Researcher: The target is a Streptomyces ATP-binding protein: MAHGPRAPREARRIARGVLEEAWRVGGETVDAMLLVVSELVTNAVEHARPHLSLRLHREHADRRIWISLTDGGPAAREGAWTASCAADEHGRGMAVIAALSAAHGTSTHPDGRATHWACLRTPA

The starting nanobody, numbered sequentially, is: QVQLVESGGGSVQAGGSLRLSCAASGSLSRFQMMAWFRQAPGKGREGVAVIGLGTSYADAVKGRFTISQDNAKNTLYLQMNSLKPEDTAMYYCAASNSYWIYLDDPFFPEYDYWGQGTQVTVSS

Co-folded model of the target and the binder:
Amino acid sequence: MAHGPRAPREARRIARGVLEEAWRVGGETVDAMLLVVSELVTNAVEHARPHLSLRLHREHADRRIWISLTDGGPAAREGAWTASCAADEHGRGMAVIAALSAAHGTSTHPDGRATHWACLRTPA
Amino acid sequence: QVQLVESGGGSVQAGGSLRLSCAASGSLSRFQMMAWFRQAPGKGREGVAVIGLGTSYADAVKGRFTISQDNAKNTLYLQMNSLKPEDTAMYYCAASNSYWIYLDDPFFPEYDYWGQGTQVTVSS
């Protein structure tokens, strides 16, 4: 079951393959994107219900990469996903995502799932 | 506008072979992932095979089915050998502009483009 403490490592390994092998993204940019992947997956493992899927999308212009995670919705009371959430005393995951991304956000789906996303720029 | 059109379905006896084709209206190289799904009467749609960085297969078809693509012909293939009656289904081609990392379920059906399907019927 990927919804466990090893999920961030698995996600990072696969995402590195996509970014470096398929998309040939440069090393420093890859490291920033993998930090975002780690924070999204770690937060979902700690605070959300399964199932987890991670989406990597590159804009056709090649200057932006979107990273989003969809989970089964909050496992505990009130979401810990936002750095500005009153219940989230740590806020580290959202702060890292905000620092590394051009934009980020969260969407909820009618079936109770949630999608947490970040957009990062790549060098020309 | 992308269109996917499946062909190659038909009726065969158990133990037989079929090769499904999926023609795309644009270049296959723009897709990050392509897949074959199937749906038997009264059942949900299920994943059969995926091609992206590598290939993945549902347990029920491993060793019997092979997914491949020919970018020069803009065509995705599914070679189906040793067919069984339980392989009877409508088969769908799917493609995604995004790379999906399914931490729980390798065949999540959230592809961007879908074909109309081609029927495969295997008689005993």

Modeller: Every structure and binding outcome here is a computed prediction, not a measurement.

Researcher: The first mutant is L53I/S98T/Y99R. Binder Leu53 touches target Gly17, Val18 and Ala22; binder Ser98 hydrogen-bonds to target Arg55 and His57; binder Tyr99 meets target Val18 and Leu56. Is it predicted to strengthen or weaken binding?

Modeller: To weaken it greatly. No reliable pose emerges, so contacts cannot explain the loss. The starting design remains the template.

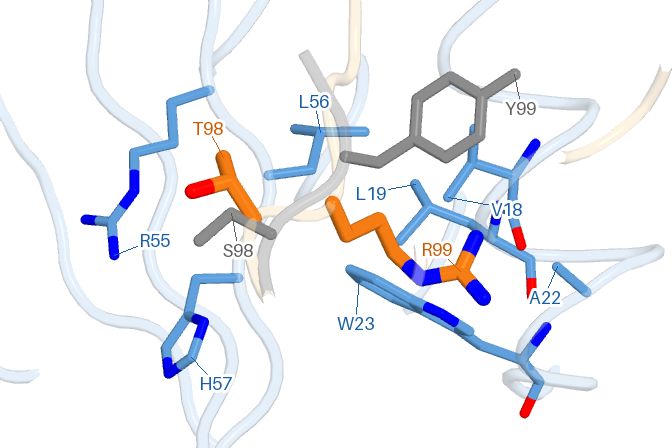
S98T and Y99R are overlaid on the earlier pose near target Val18, Arg55 and His57, with old side chains gray, new ones orange and target residues blue. Here and below, any dashes link polar atoms that lie close in one sampled model; some don't hold up in repeat predictions, and the text doesn't count them.

Researcher: Say what L53Y/W100I/F108L does to the interaction. Besides Leu53's contacts, binder Trp100 rests on target Ser53 and Arg55, and binder Phe108 grazes target Arg113.

Modeller: It tightens the predicted interaction and becomes the template. Binder Tyr53 lies against target Gly17, Glu21 and Ala22, hydrogen-bonding to Glu21 as leucine's side chain cannot. Binder Ile100 keeps target Arg55, and binder Leu108 reaches target His51. Binder Glu110 gains hydrogen bonds to target Ser53 and Arg55, and binder Asp112 a salt bridge to that arginine. Removing bulky rings may let CDR3 settle closer, but no swap is isolated.

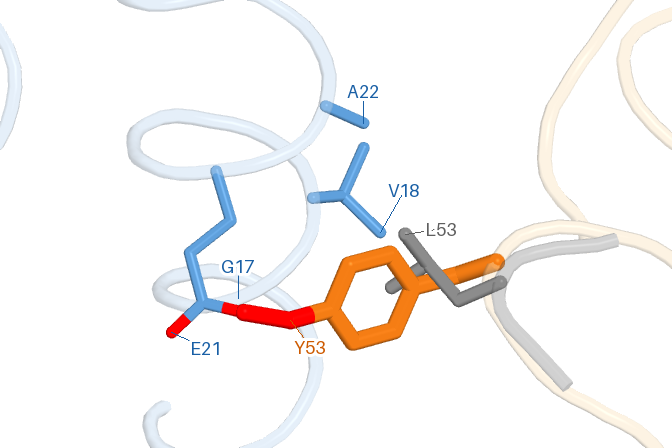
L53Y is shown beside target Gly17, Val18, Glu21 and Ala22.

Researcher: Give me a call on Q32L/E110Y: keep, cut, or indifferent? Binder Gln32 packs against and hydrogen-bonds to target Trp23, while Glu110 holds those two new bonds.

Modeller: Cut; predicted binding worsens sharply, with no dependable pose. Losing polar partners for target Trp23 and Ser53 could be responsible.

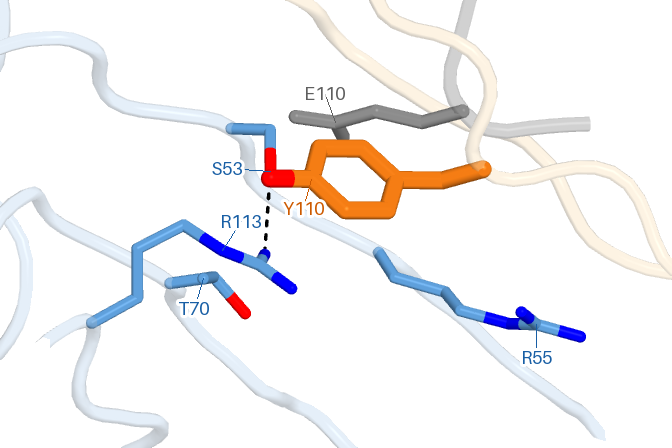
E110Y is shown with target Ser53, Arg55 and Arg113.

Researcher: Binder Asp104 touches target His51 and bonds to target Leu52's backbone; binder Leu108 also touches that histidine. Does D104E/L108S hurt binding?

Modeller: Yes, it hurts predicted binding badly. Glu104 keeps the bond and adds target Ala2, His3 and Pro50, but Ser108 makes no lasting contact, and binder Leu103 loses its backbone bond to target Leu52. Extra contacts apparently cannot offset those losses.

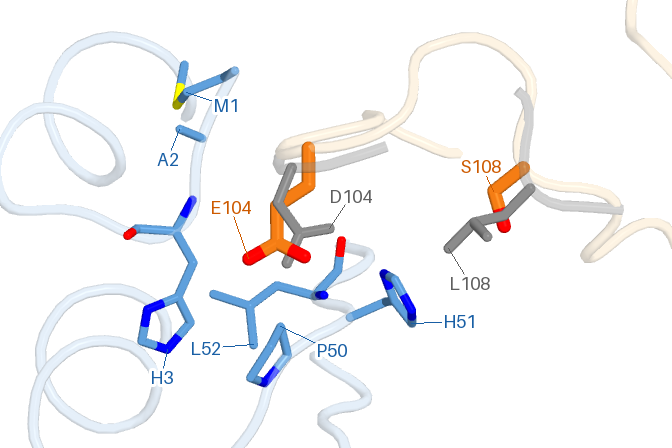
D104E and L108S are shown near target His3, Pro50, His51 and Leu52.

Researcher: Does S98A/D104L leave affinity intact? Binder Ser98 now hydrogen-bonds to target His57, and binder Asp104 to target Leu52.

Modeller: No, predicted affinity drops. Ala98 still touches target Arg55 and His57, and Leu104 meets target His3, Gly4 and Leu52. Neither nonpolar side chain can supply the old hydrogen bond, which probably matters. Binder Ile100 also leaves target Arg55.

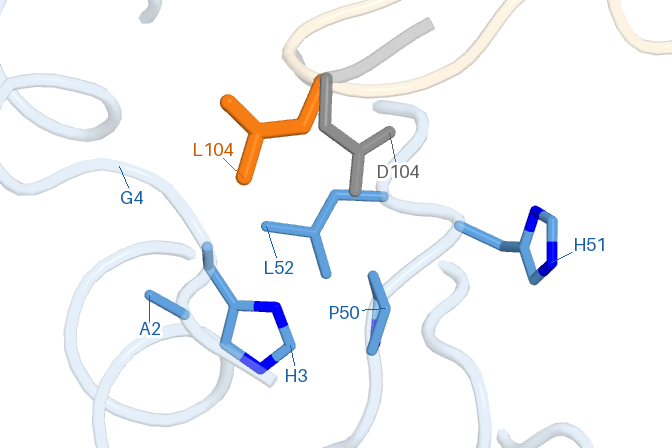
D104L is shown with target His3, Gly4 and Leu52.

Researcher: Binder Tyr99 touches target Val18 and Trp23 and pairs backbones with target Leu56; binder Glu110 bonds to target Ser53 and Arg55. Suppose Y99M/E110R were introduced. What would happen?

Modeller: Binding is expected to weaken greatly, and no convincing pose appears. An arginine near target Arg55 and Arg113 might be repelled, though losing the aromatic ring could also count.

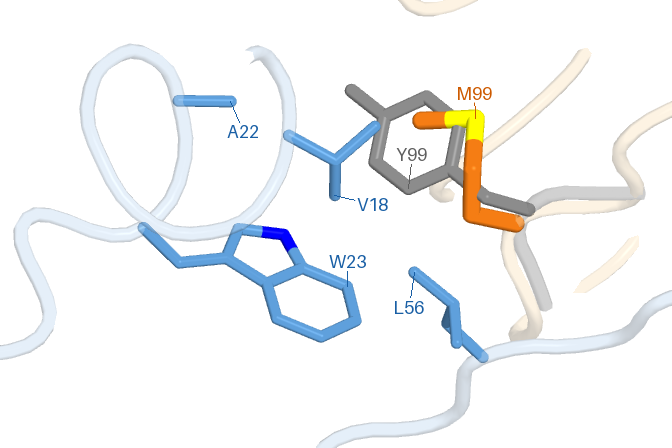
Y99M is shown with target Val18, Trp23 and Leu56.

Researcher: Y99E/I101L/E110F changes those same positions plus binder Ile101, which nestles against target Ile14, Ala15 and Leu54. Stronger or weaker?

Modeller: Predicted binding is far weaker, and the placement is uncertain. Plausibly, glutamate suits Tyr99's hydrophobic surroundings poorly, while phenylalanine cannot replace Glu110's side-chain bond.

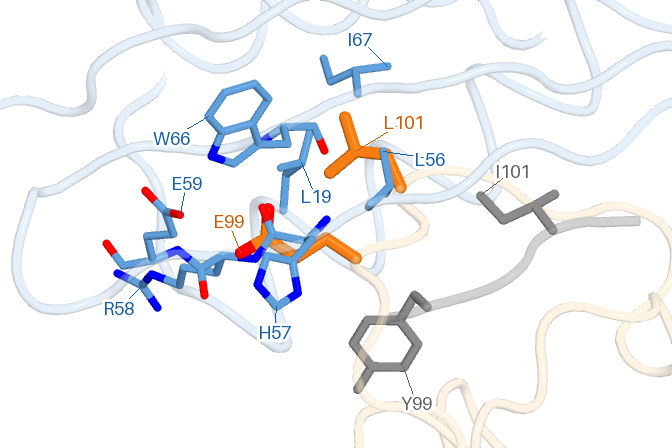
Y99E and I101L are overlaid on the earlier pose with target Leu19, Leu56 and His57.

Researcher: What does L108T/E110P do to the interaction? Binder Leu108 leans on target His51, and binder Glu110 bonds to target Ser53 and, through backbone, Arg55.

Modeller: It loosens the modelled interaction severely, leaving no trustworthy pose. Proline lacks both a carboxylate and a backbone NH, so it may disrupt those bonds; threonine's share is unknown.

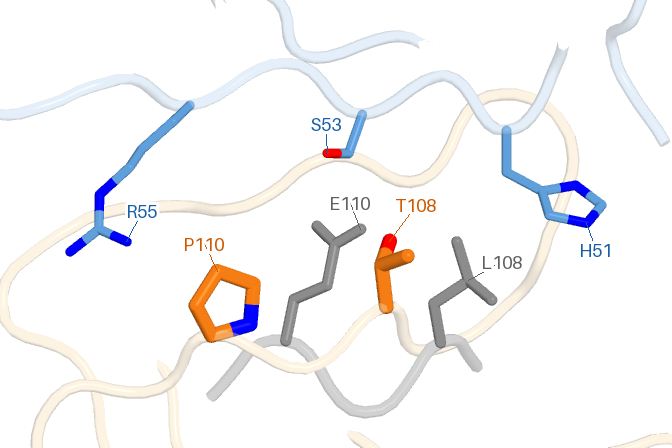
L108T and E110P are shown with target His51, Ser53 and Arg55.

Researcher: Keep, cut, or indifferent on Y53D/I101Y/Y102N? Binder Tyr53 bonds to target Glu21, binder Ile101 contacts target Ile14, Ala15 and Leu54, and binder Tyr102 brushes target Leu52 and Ser53.

Modeller: Cut; predicted binding is much worse. Asp53 disengages, perhaps repelled by target Glu21. Tyr101 retains a backbone bond to target Leu54 but packs only against target Ile14. Asn102 bonds to target Ser53, which binder Glu110 trades for target Arg113. The lost packing probably outweighs these new links.

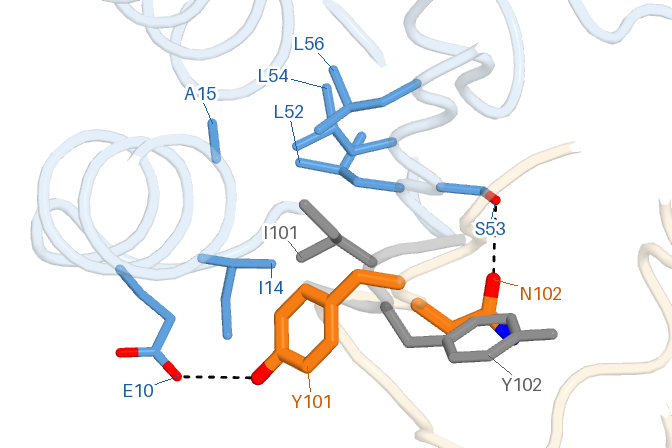
I101Y and Y102N are shown with target Ile14, Ser53 and Leu54.

Researcher: Does S98Y/Y99W/L103G hurt? Binder Ser98 sits against target Arg55 and His57, binder Tyr99 against target Val18 and Trp23, and binder Leu103 against target Ala11, Val41 and Leu52.

Modeller: Yes, predicted binding suffers heavily, without a settled pose. Glycine removes a hydrophobic anchor and the larger rings may crowd the target's strand; either could explain it.

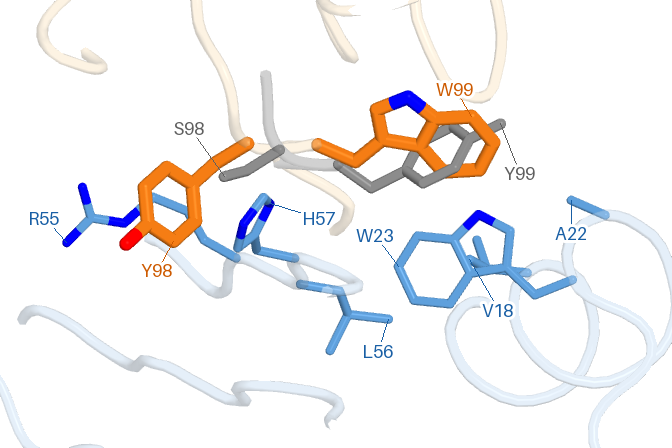
S98Y and Y99W are shown with target Val18, Trp23, Arg55 and His57.

Researcher: Binder Gly54 and Pro106 have no consistent target contacts. Does G54I/P106E leave affinity intact?

Modeller: Predicted affinity actually increases greatly, and this becomes the template. Ile54 reaches target Ile14, and Glu106 rests on target His51. Binder Tyr53 exchanges target Ala22 for Val18. Binder Glu110 gains a salt bridge to target Arg113, while binder Asp112 loses its own. Engaging two idle positions probably broadens the interface, though their contributions cannot be separated.

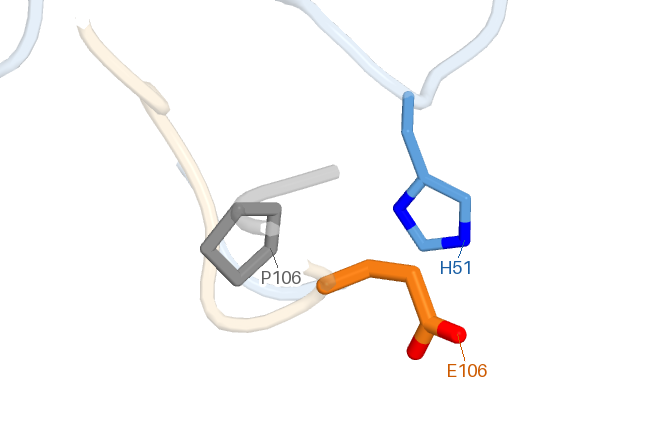
P106E is shown beside target His51, with the old binder overlaid on the new pose.

Researcher: Suppose M33A/M34V/I101F were introduced. Neither binder methionine holds a target contact, while binder Ile101 still meets target Ile14, Ala15 and Leu54.

Modeller: Predicted binding would weaken greatly. Ala33 and Val34 stay off the target. Phe101 gains target Val18 and Leu56 but loses Ala15. Binder Gln32 leaves target Trp23, and binder Tyr53 stops packing against target Glu21. The ring may displace neighbouring loops, or the methionines may have supported them.

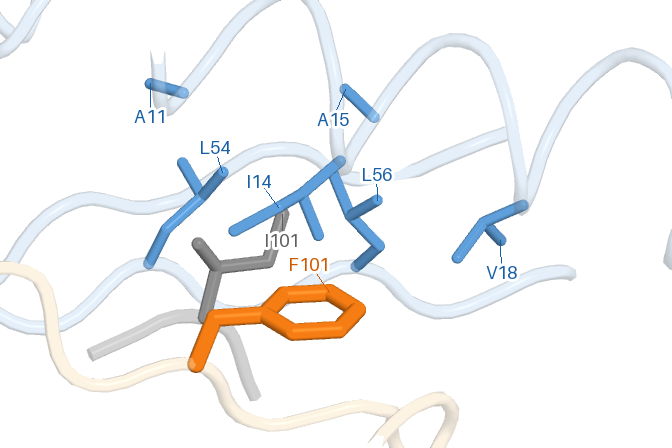
I101F is shown among target Ile14, Val18, Leu54 and Leu56.

Researcher: Q32N/I101F pairs that swap with shortening binder Gln32, the partner of target Trp23. Is it predicted to strengthen or weaken binding?

Modeller: To weaken it. Asn32 loses contact, and Phe101 packs against target Ile14 and Val18, giving up side-chain contact with Ala15 and Leu54. Short reach and excess bulk may both contribute.

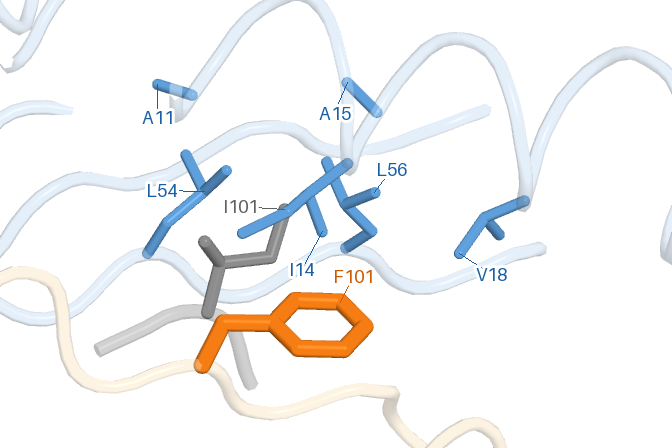
I101F is shown near target Ile14, Ala15 and Val18.

Researcher: Say what N97K/I101F does. Binder Asn97 only skims target His57, and Ile101 starts from the same hydrophobic site.

Modeller: It loosens the predicted interaction. Lys97 makes a backbone bond to target His57, but Phe101 again packs only against target Ile14 and Val18. All three phenylalanine mutants lose binder position 32's hold on target Trp23 and binder Tyr53's packing against target Glu21. That suggests the ring fits poorly, although it never appears alone.

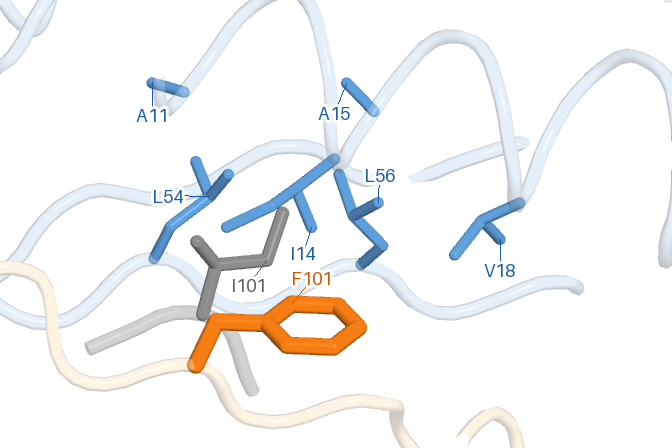
I101F is shown with target Ile14, Val18 and Leu54.

Researcher: Your call on Y53H/L108S? Binder Tyr53 covers target Gly17, Val18 and Glu21, and binder Leu108 touches target His51.

Modeller: Cut; predicted binding worsens. His53 preserves tyrosine's contacts and adds a bond to target Gly17's backbone, whereas Ser108 merely grazes target Ser53. Losing leucine's packing seems the likelier cause.

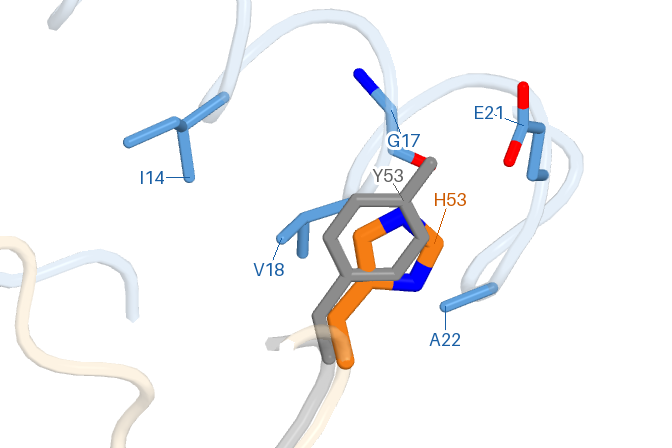
Y53H is shown with target Gly17, Val18 and Glu21.

Researcher: Does Y53S/I101V hurt binding? Binder Tyr53 has those same helix contacts, and binder Ile101 spans target Ile14, Ala15 and Leu54.

Modeller: Yes, predicted binding falls steeply, and no credible pose remains. Both side chains shrink, possibly leaving gaps against the helix.

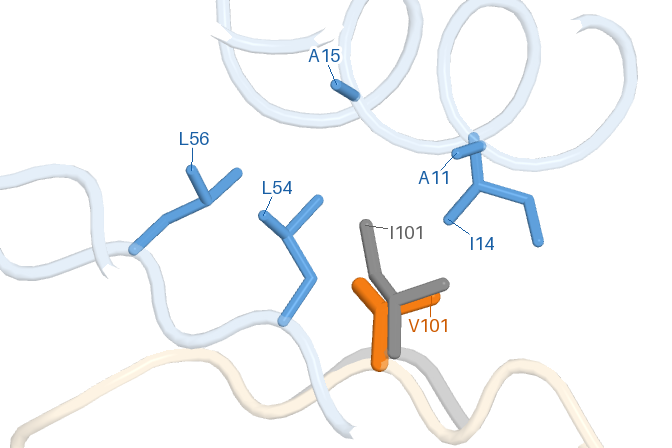
I101V is shown with target Ile14, Ala15 and Leu54.

Researcher: Which design comes out best overall?

Modeller: L53Y/G54I/W100I/P106E/F108L, predicted to bind far better than the start, with a confidently modelled interface: QVQLVESGGGSVQAGGSLRLSCAASGSLSRFQMMAWFRQAPGKGREGVAVIGYITSYADAVKGRFTISQDNAKNTLYLQMNSLKPEDTAMYYCAASNSYIIYLDDEFLPEYDYWGQGTQVTVSS

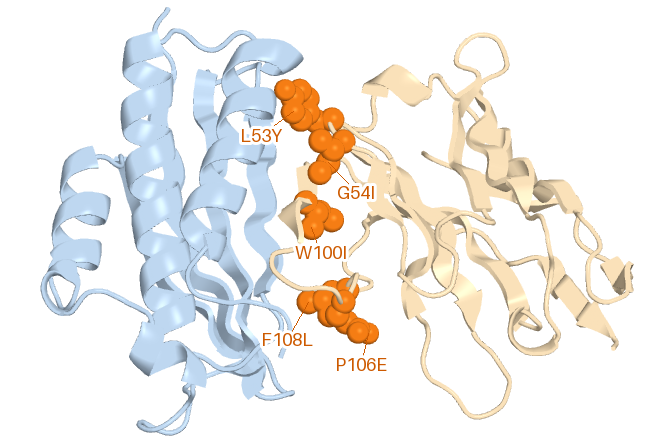
The final complex shows the target in pale blue, the binder in pale orange and the changed side chains as orange spheres.

Researcher: What does this target want from a binder?

Modeller: The predictions favor a CDR3 that pairs with the target's strand, joining the backbones of binder Tyr99, Ile101 and Leu103 to target Leu56, Leu54 and Leu52. Their side chains supply hydrophobic packing, with isoleucine apparently the best fit tried at 101. Against the target's helix, they favor a hydrogen-bonding aromatic at binder 53 and an aliphatic residue at 54.

Around that core, binder Gln32, Ser98, Asp104 and Glu110 provide polar links, the last complementing target Arg113, while binder Glu106 and Leu108 contact target His51. The predictions discourage rings at binder 101, small residues at 53, 103 or 108, and losing the acid at 110. Every mutant combines swaps, so these single-position preferences remain inferences.